Side-chain edits in a minibinder against the flagellar protein FliJ

A tyrosine near the N-terminus of FliJ, a flagellar protein from Desulfobulbaceae, presented its aromatic ring to two leucines of a 76-residue minibinder. In the starting design, the binder's second helix lay against the target helix bearing this tyrosine and against a helical stretch much later in the target chain, while its first strand met the target's N-terminal loop. Every structure and binding outcome described here was predicted computationally, and none was measured.

Target sequence: MKPFALHSVLRYRRQLEDAARQELHRALQAEARLLETLARVQTDLAELYAGLDRDRAEGTTADRLVLFAHRISLVREQEQRRLKDVARQRQQVEQKRQVLVKASTDRRILEKLRDQQNANYRQYLDRKETAMLDEIAILSHERRQGGQ

Starting binder sequence: MTKEEILDDIVEQLEAVFEEVERGEEEEDDEDDDEDIVEFRLPVNGKPWTRRVRESLLSPDHLLRISKLLVKFALL

Structure prediction before any mutation:
């Protein structure tokens, strides 16, 4: 018996699961890049506040304070944009994760069905062999009694 | 729907897929059939349900449809 067409079905399902895993991996890499960009913006913002604090402590002009305020406002706007980017990407990661979980669950269900069918078939073959051996024993016994 | 009605629906849909495969078989050259033939067997109401098909005729679409029905069968 050529085995069990579930091999072809399971191979196809493993391909679907692998594709889903690759999609999740790409989404996680994109999230990591966005988080790195956010961290750089947050570092830039922290440096601007530190520079402002130094200038205020040493004495400064109104013109310099206005320049700091303008730059801080621009970098804060960039931070808000990056936070929105991260939030959207996290939604993508969750969607890809759900696809992978479904694909993995379906593959496992089919593997269990395959294992059940193989166990049932093995049991059938064992019963058939036992019945054949019992028939041989019956025929051998009958021949000995008839020879008597 | 009862388990019996669900099972009948699954089997009916499986048979529809295999009818599509067999229709494609009539359009293909017939080489080395015996080596490529695979058998599906499912216990349906204590009786074996079986179908034989040339493995090469099972497209990815056929495999997806069969796999979905087999998952539904396994969950009965």
């Amino acid at each position: 018996m050529k085995p069990f067409a579930l091999h072809s079905v399971l191979r196809y399902r493993r391909q679907l699961e692998d594709a889903a895993r690759q999609e999740l991996h790409r989404a996680l890499q994109a999230e990591a890049r966005l988080l790195e960009t956010l961290a750089r913006v947050q570092t830039d913002l922290a440096e601007l506040y530190a520079g402002l604090d130094r200038d205020r402590a040493e004495g400064t002009t109104a013109d310099r304070l206005v320049l700091f305020a303008h730059r801080i406002s621009l970098v804060r706007e960039q931070e808000q944009r990056r936070l929105k980017d991260v939030a959207r990407q996290r939604q993508q990661v969750e969607q890809k994760r759900q696809v992978l979980v479904k694909a993995s669950t379906d593959r496992r269900i089919l593997e269990k069905l395959r294992d059940q069918q193989n166990a049932n078939y093995r049991q059938y073959l064992d019963r058939k062999e036992t019945a054949m051996l019992d028939e041989i024993a019956i025929l051998s016994h009958e021949r000995r009694q008839g020879g008597q | 729907m009862t388990k019996e009605e669900i099972l009948d629906d699954i089997v009916e849909q499986l048979e529809a897929v295999f009818e599509e495969v067999e229709r494609g078989e009539e359009e293909e050259d017939d080489e080395d059939d015996d080596e490529d033939i695979v058998e599906f067997r499912l216990p349906v109401n204590g009786k074996p349900w079986t179908r034989r098909v040339r493995e090469s005729l099972l497209s990815p679409d056929h495999l997806l449809r069969i796999s979905k029905l087999l998952v539904k069968f396994a969950l009965l």

Each step applied one or more edits to the parent sequence, meaning the best binder up to that point, and compared the variant with it.

Step 1 set V38M, L64Y and L70W against the parent sequence, and the predicted advantage went to the parent. Binder V38, on the first strand, had rested against target A5, while L64 and L70, on the second helix, had met target Y12 and L113, respectively. The variant could not be placed reliably on the target. The added bulk may have crowded the interface, but no single edit could be blamed.

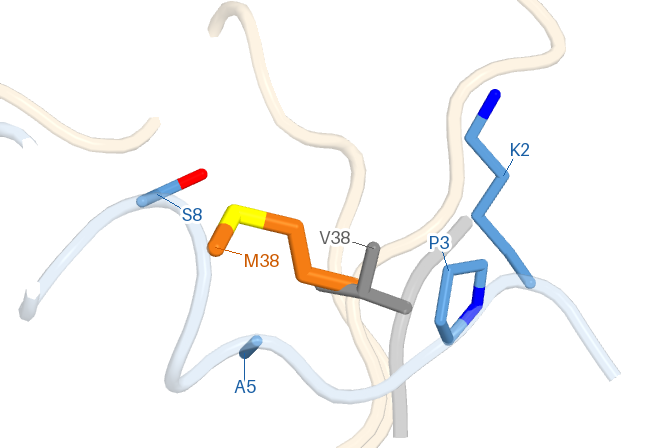
V38M near target K2, P3, A5 and S8, overlaid on the parent's pose, with the old side chain gray, the new one orange and target residues blue. The close-ups each come from a single predicted structure, whose polar contacts are dashed; the text follows the consensus of the predictions, so the two can differ.

In step 2, F40R, K68R and L70F together reduced predicted binding. Binder F40 had contacted target A5, K68 had grazed target R13, and L70 had lain against target L113. No dependable binding arrangement emerged. Trading an aromatic ring for a charge beside a nonpolar contact was one plausible cost, although the three edits were not separated.

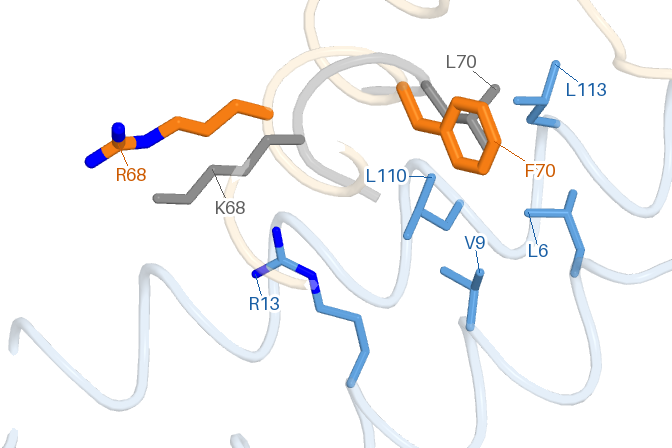
L70F and K68R overlaid on the parent's pose, with target L6, V9, R13, L110 and L113.

Step 3 introduced K68E, and its computed effect on binding was favorable. Old and new side chains alike only brushed target R13, but the edit replaced a positive charge near that arginine with a negative one, which probably eased repulsion. Binder F40 also gained a contact with target V9. K68E was carried forward.

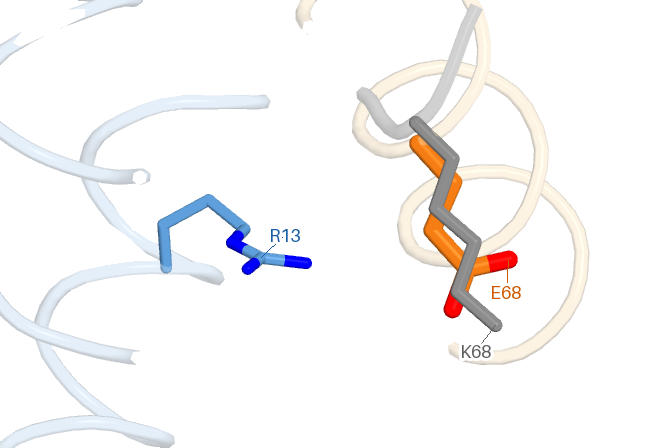
K68E beside target R13.

For V71I, in step 4, the prediction was likely better binding. Like the valine, the isoleucine sat on the second helix against target D106, I109 and L110, and its extra carbon may have filled this largely hydrophobic patch more completely. Nearby, binder E68 formed a salt bridge with target R13. V71I joined the parent sequence.

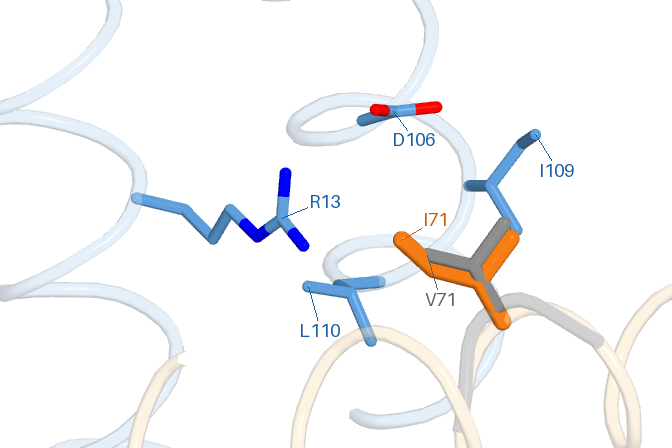
V71I with target R13, D106, I109 and L110.

Step 5 compared R41E with the parent sequence and gave a predicted tie. In this parent, binder R41 on the first strand made only glancing contact with target F4, Q117 and Y121. The glutamate formed a salt bridge with target K2 and a backbone hydrogen bond to target Q117. These new contacts brought no evident gain, and the edit was set aside.

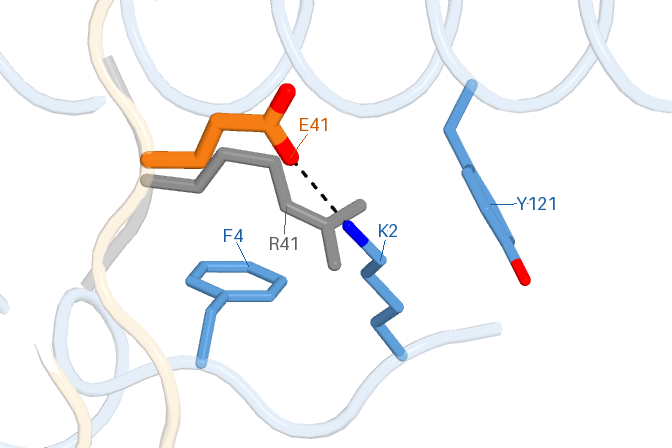
R41E with target K2, F4 and Y121.

In step 6, L70F left modelled binding about the same. The ring kept the leucine's contact with target L113 and also reached target L6. Binder I66 and S67 picked up target V9, while V38 lost target A5, so gains and losses may have cancelled. L70 was retained. This tolerance pointed toward F40R or K68R as the liability in step 2, although the parent had since changed.

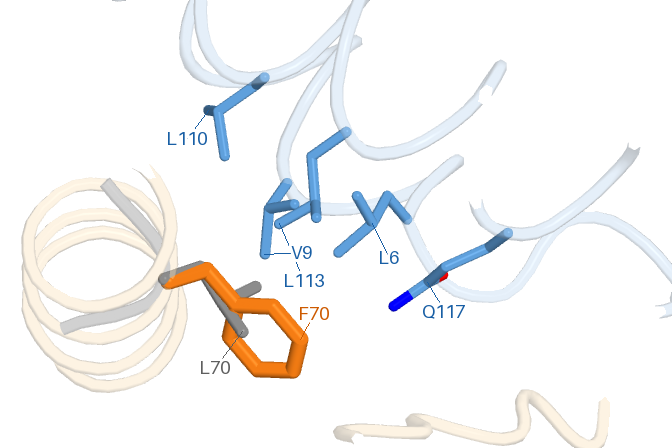
L70F with target L6, V9, L110, L113 and Q117.

Step 7 introduced S67L, with a strongly unfavorable effect on predicted binding. The serine, on the second helix, had lain against target R13 and hydrogen-bonded to it, whereas the variant found no trustworthy position on the target. Leucine lacks the hydroxyl and needs much more room, and either difference could have disrupted a close approach between the helices.

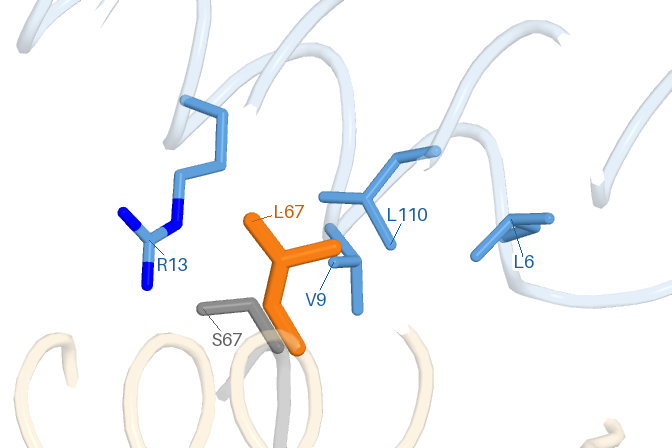
S67L overlaid on the parent's pose, with target L6, V9, R13 and L110.

For E39D, in step 8, the prediction was much worse binding. Binder E39 had shared a backbone-to-backbone hydrogen bond with target A5, but the aspartate held no consistent contact. The binder shifted, V38 and F40 both lost target A5, and F40 also lost target V9. Since the charge was unchanged, the likelier causes were aspartate's shorter reach or its poorer fit to a strand conformation.

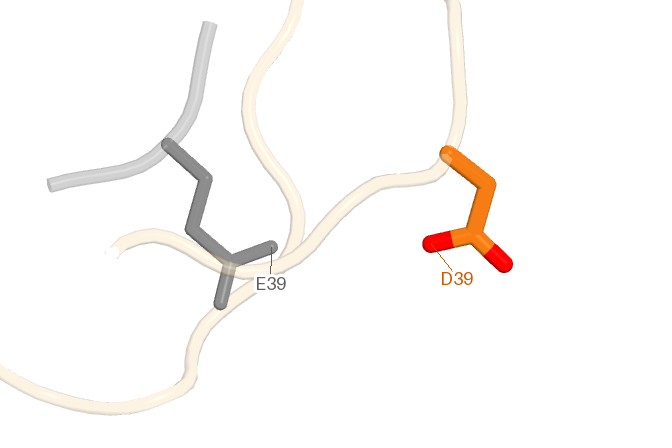
E39D, with the parent binder overlaid on the variant's pose.

Step 9 weighed R41K against the parent sequence, and neither had a clear computed advantage. Where the arginine had skimmed target F4, Q117 and Y121, the lysine made a backbone hydrogen bond to Q117. Glutamate had made that bond too, suggesting that it depended little on side-chain charge. The parent stayed as it was.

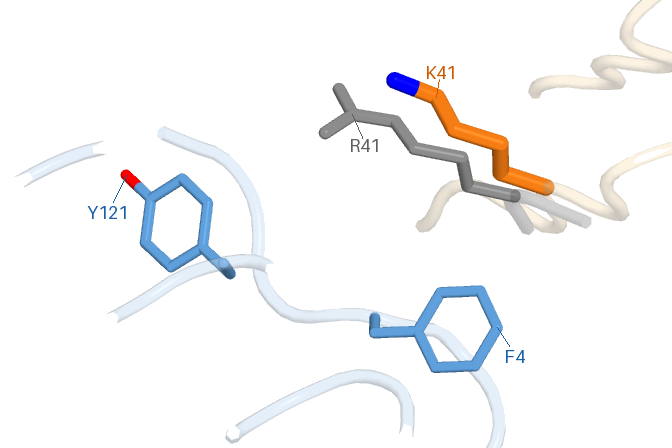
R41K with target F4 and Y121.

In step 10, F73R weakened predicted binding. The phenylalanine, near the end of the second helix, had leaned on target L113. The arginine found no lasting partner, and binder L70 lost its own contact with L113. A charged group was presumably a poor substitute for a nonpolar ring over this leucine, and F73 was kept.

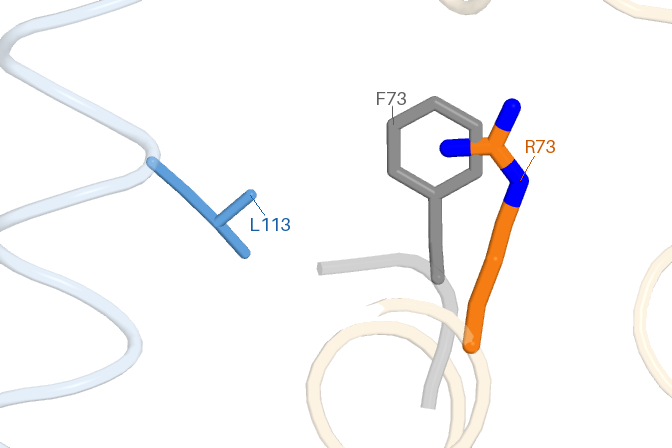
F73R beside target L113.

Step 11 combined R41E, R52K and P60D, and the modelled effect on binding was favorable. In place of the arginine's glancing contacts, binder E41 lay against target M1 and K2 and made a backbone hydrogen bond to target Q117. On the second strand, K52 gave up a faint contact with target M1, while D60 on the second helix met target Y12 as the proline had.

The first strand also changed partners. Binder E39 exchanged its backbone bond with target A5 for contact with target K2, and F40 moved from target A5 and V9 to the larger F4 and L6. This rearrangement may explain the gain, but no one edit could be credited, and R41E alone had tied. All three were carried forward.

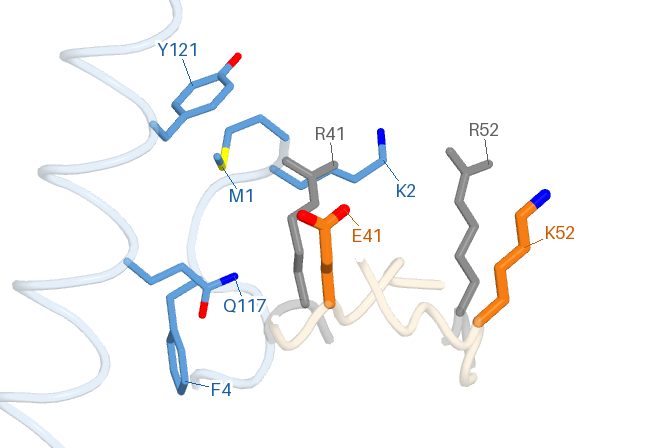
R41E and R52K with target M1, K2, F4, Q117 and Y121.

For E39N, in step 12, the expectation from the model was worse binding. The glutamate had formed a salt bridge with target K2, whereas the neutral asparagine bonded through its backbone to target A5. Binder E41 lost target M1 and K2, and E55 lost its bond to the backbone of target S8. New contacts, including a salt bridge from E55 to target R11, apparently did not make up for the looser hold on the target's N-terminus.

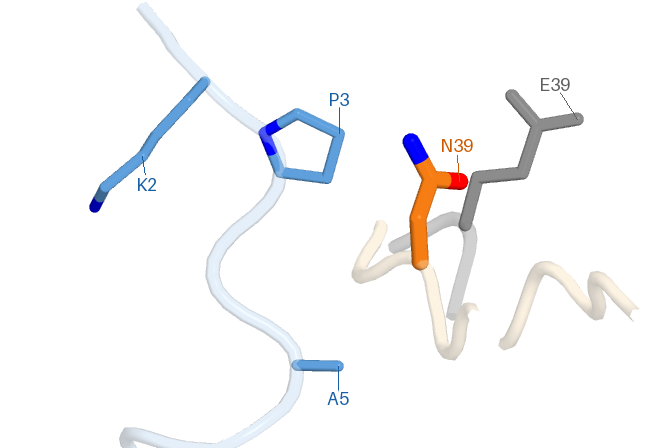
E39N with target K2, P3 and A5.

Step 13 set L63Y, E68A and L70G against the parent sequence, with a large predicted advantage to the parent. Binder Y63 kept the leucine's partners, target S8, V9 and Y12, and A68 only brushed target R13, as E68 did in this parent. Glycine removed most of the contact that L70 had made with target L110 and L113, and the first strand lost contacts with target K2, F4 and A5. Lost hydrophobic surface, a less stable helix or crowding by the tyrosine could each have contributed.

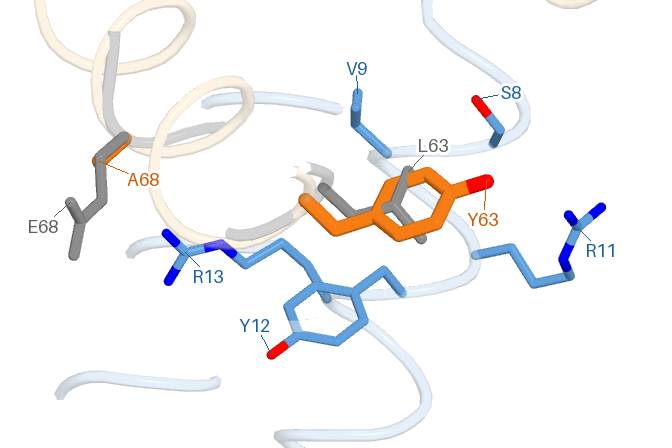
L63Y and E68A with target S8, V9, R11, Y12 and R13.

In step 14, L63M alone sharply reduced computed binding. The methionine touched the same target residues as the leucine, S8, V9 and Y12, so the local contacts did not explain the drop. Farther away, binder E39 lost its salt bridge with target K2 and F40 lost target F4. The branched shape of leucine may have seated the helix in a way that also kept the strand in place.

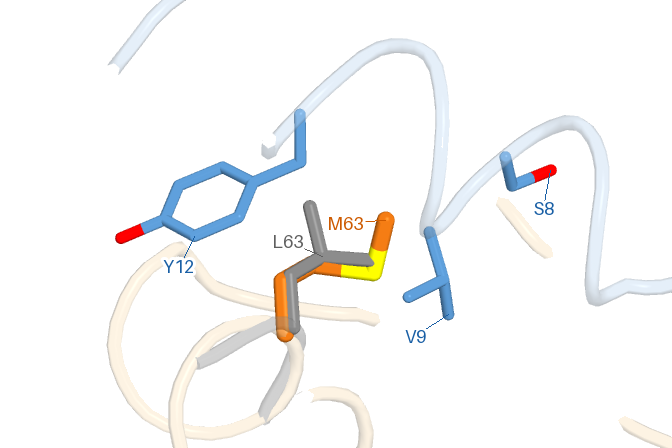
L63M with target S8, V9 and Y12.

Step 15 introduced T50I, and its predicted effect on binding was unfavorable. Neither residue at this second-strand position made sustained contact with the target. Even so, binder F40 slipped from target F4 and L6 back to A5, and E41 lost target M1 while gaining a salt bridge with target K2. The effect was presumably indirect, perhaps passing through the binder's own fold.

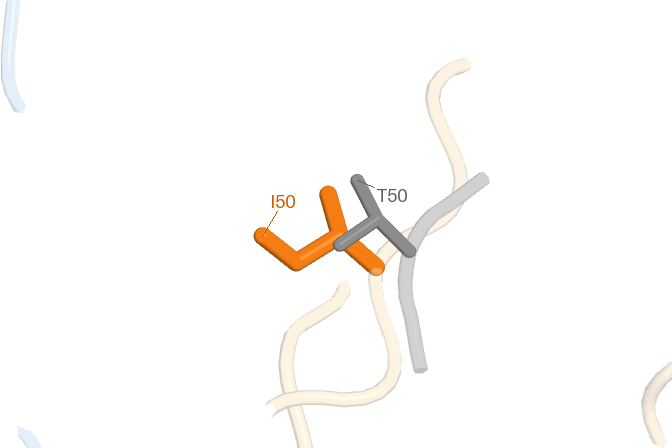
T50I in close-up, with no target residue near enough to be drawn.

For E39D, E41M and L63F together, in step 16, the prediction was far worse binding. In the parent, both binder glutamates had engaged target K2, and L63 had sat against target S8, V9 and Y12. The variant yielded no reliable complex. E39D had already been costly alone in an earlier parent, and position 63 had been sensitive to methionine, but each edit's share here was unresolved.

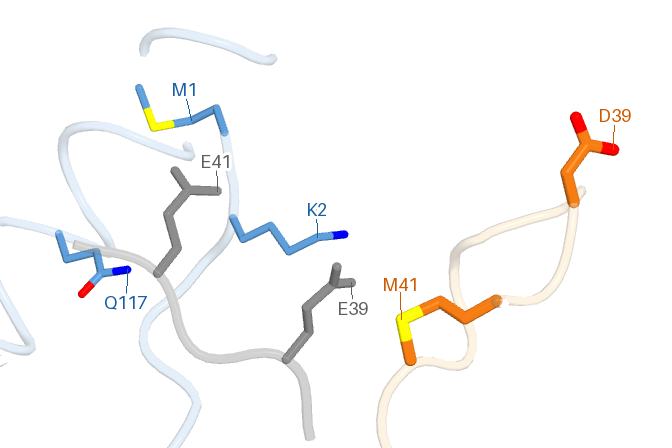
E41M and E39D overlaid on the parent's pose, with target M1, K2 and Q117.

Step 17 compared V38R, E41Y and L63H with the parent sequence, and the modelled advantage lay heavily with the parent. The edits put a charge where valine had met target A5, removed an acid beside target K2, and placed a polar ring where leucine had met target S8, V9 and Y12. Any of these could have hurt, and the variant's placement was too uncertain to assign contacts.

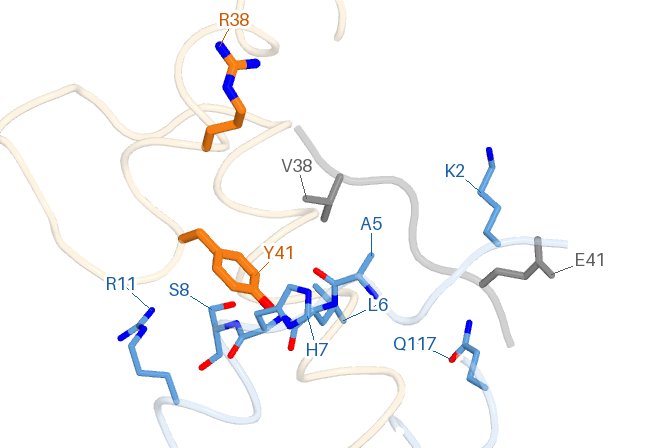
E41Y and V38R overlaid on the parent's pose, with target residues including K2, A5, S8 and Q117.

In step 18, S56D did not appreciably alter predicted binding. This binder loop position had no persistent target contact as either serine or aspartate, which probably explained its tolerance. Binder E55 settled against target S8 and E39 lay less closely against target K2. The edit was not kept.

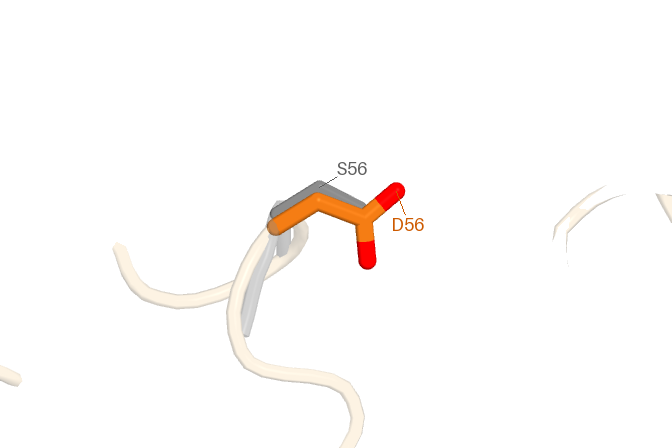
S56D in close-up, with only the binder shown.

Step 19 introduced D60T, with a neutral computed effect on binding. Threonine contacted target Y12 as aspartate had, while binder E39 again eased away from target K2. Proline had also reached this tyrosine, so the contact appeared not to require a particular side chain or a negative charge. D60 was retained.

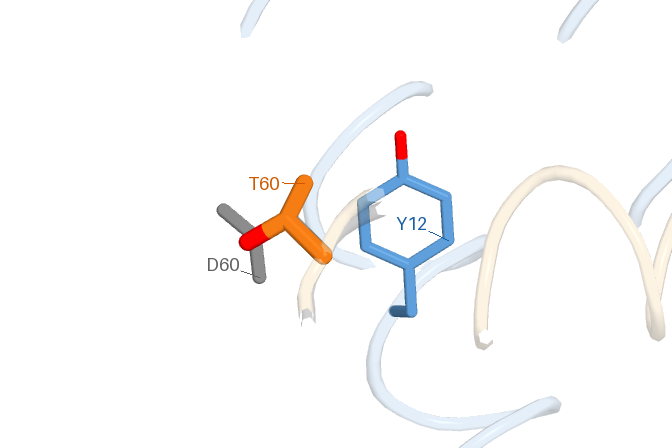
D60T beside target Y12.

The best design overall was the variant from step 11, which carried R41E, R52K, P60D, K68E and V71I. It ranked far above the start in predicted binding, and its interface was modelled with confidence.

Final binder sequence: MTKEEILDDIVEQLEAVFEEVERGEEEEDDEDDDEDIVEFELPVNGKPWTRKVRESLLSDDHLLRISELLIKFALL

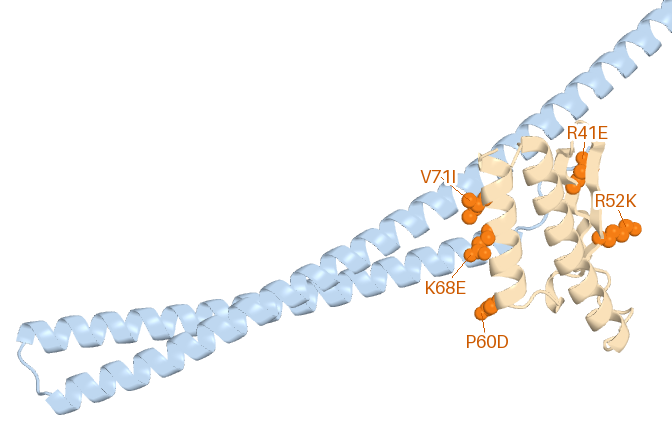
The whole final complex, with the target pale blue, the binder pale orange and the side chains that differ from the start as orange spheres.

Against this target, the predictions favored a binder helix with a closely fitted hydrophobic face. Binder L63 lay against target S8, V9 and Y12, flanked by L64 on Y12 and I66 on V9. Farther along, binder L70, I71, F73, A74 and L75 covered the patch formed by target I109, L110 and L113. Isoleucine was preferred to valine at position 71, and position 70 accepted leucine or phenylalanine. Around target R13, the favored residues were a small, hydrogen-bonding serine at binder position 67 and glutamate rather than lysine at 68.

On the first strand, the predictions favored nonpolar V38 and F40 against target F4, A5 and L6, alternating with glutamates near target K2. Glutamate at position 39 outperformed both aspartate and asparagine, whereas position 41 accepted either charge and its glutamate was part of a gain only alongside R52K and P60D. The predictions argued against replacing binder L63, even with methionine, putting a bulky nonpolar residue at 67, exchanging F73 for arginine, or shortening E39. They also disfavored isoleucine at binder position 50, even though it lay outside the interface.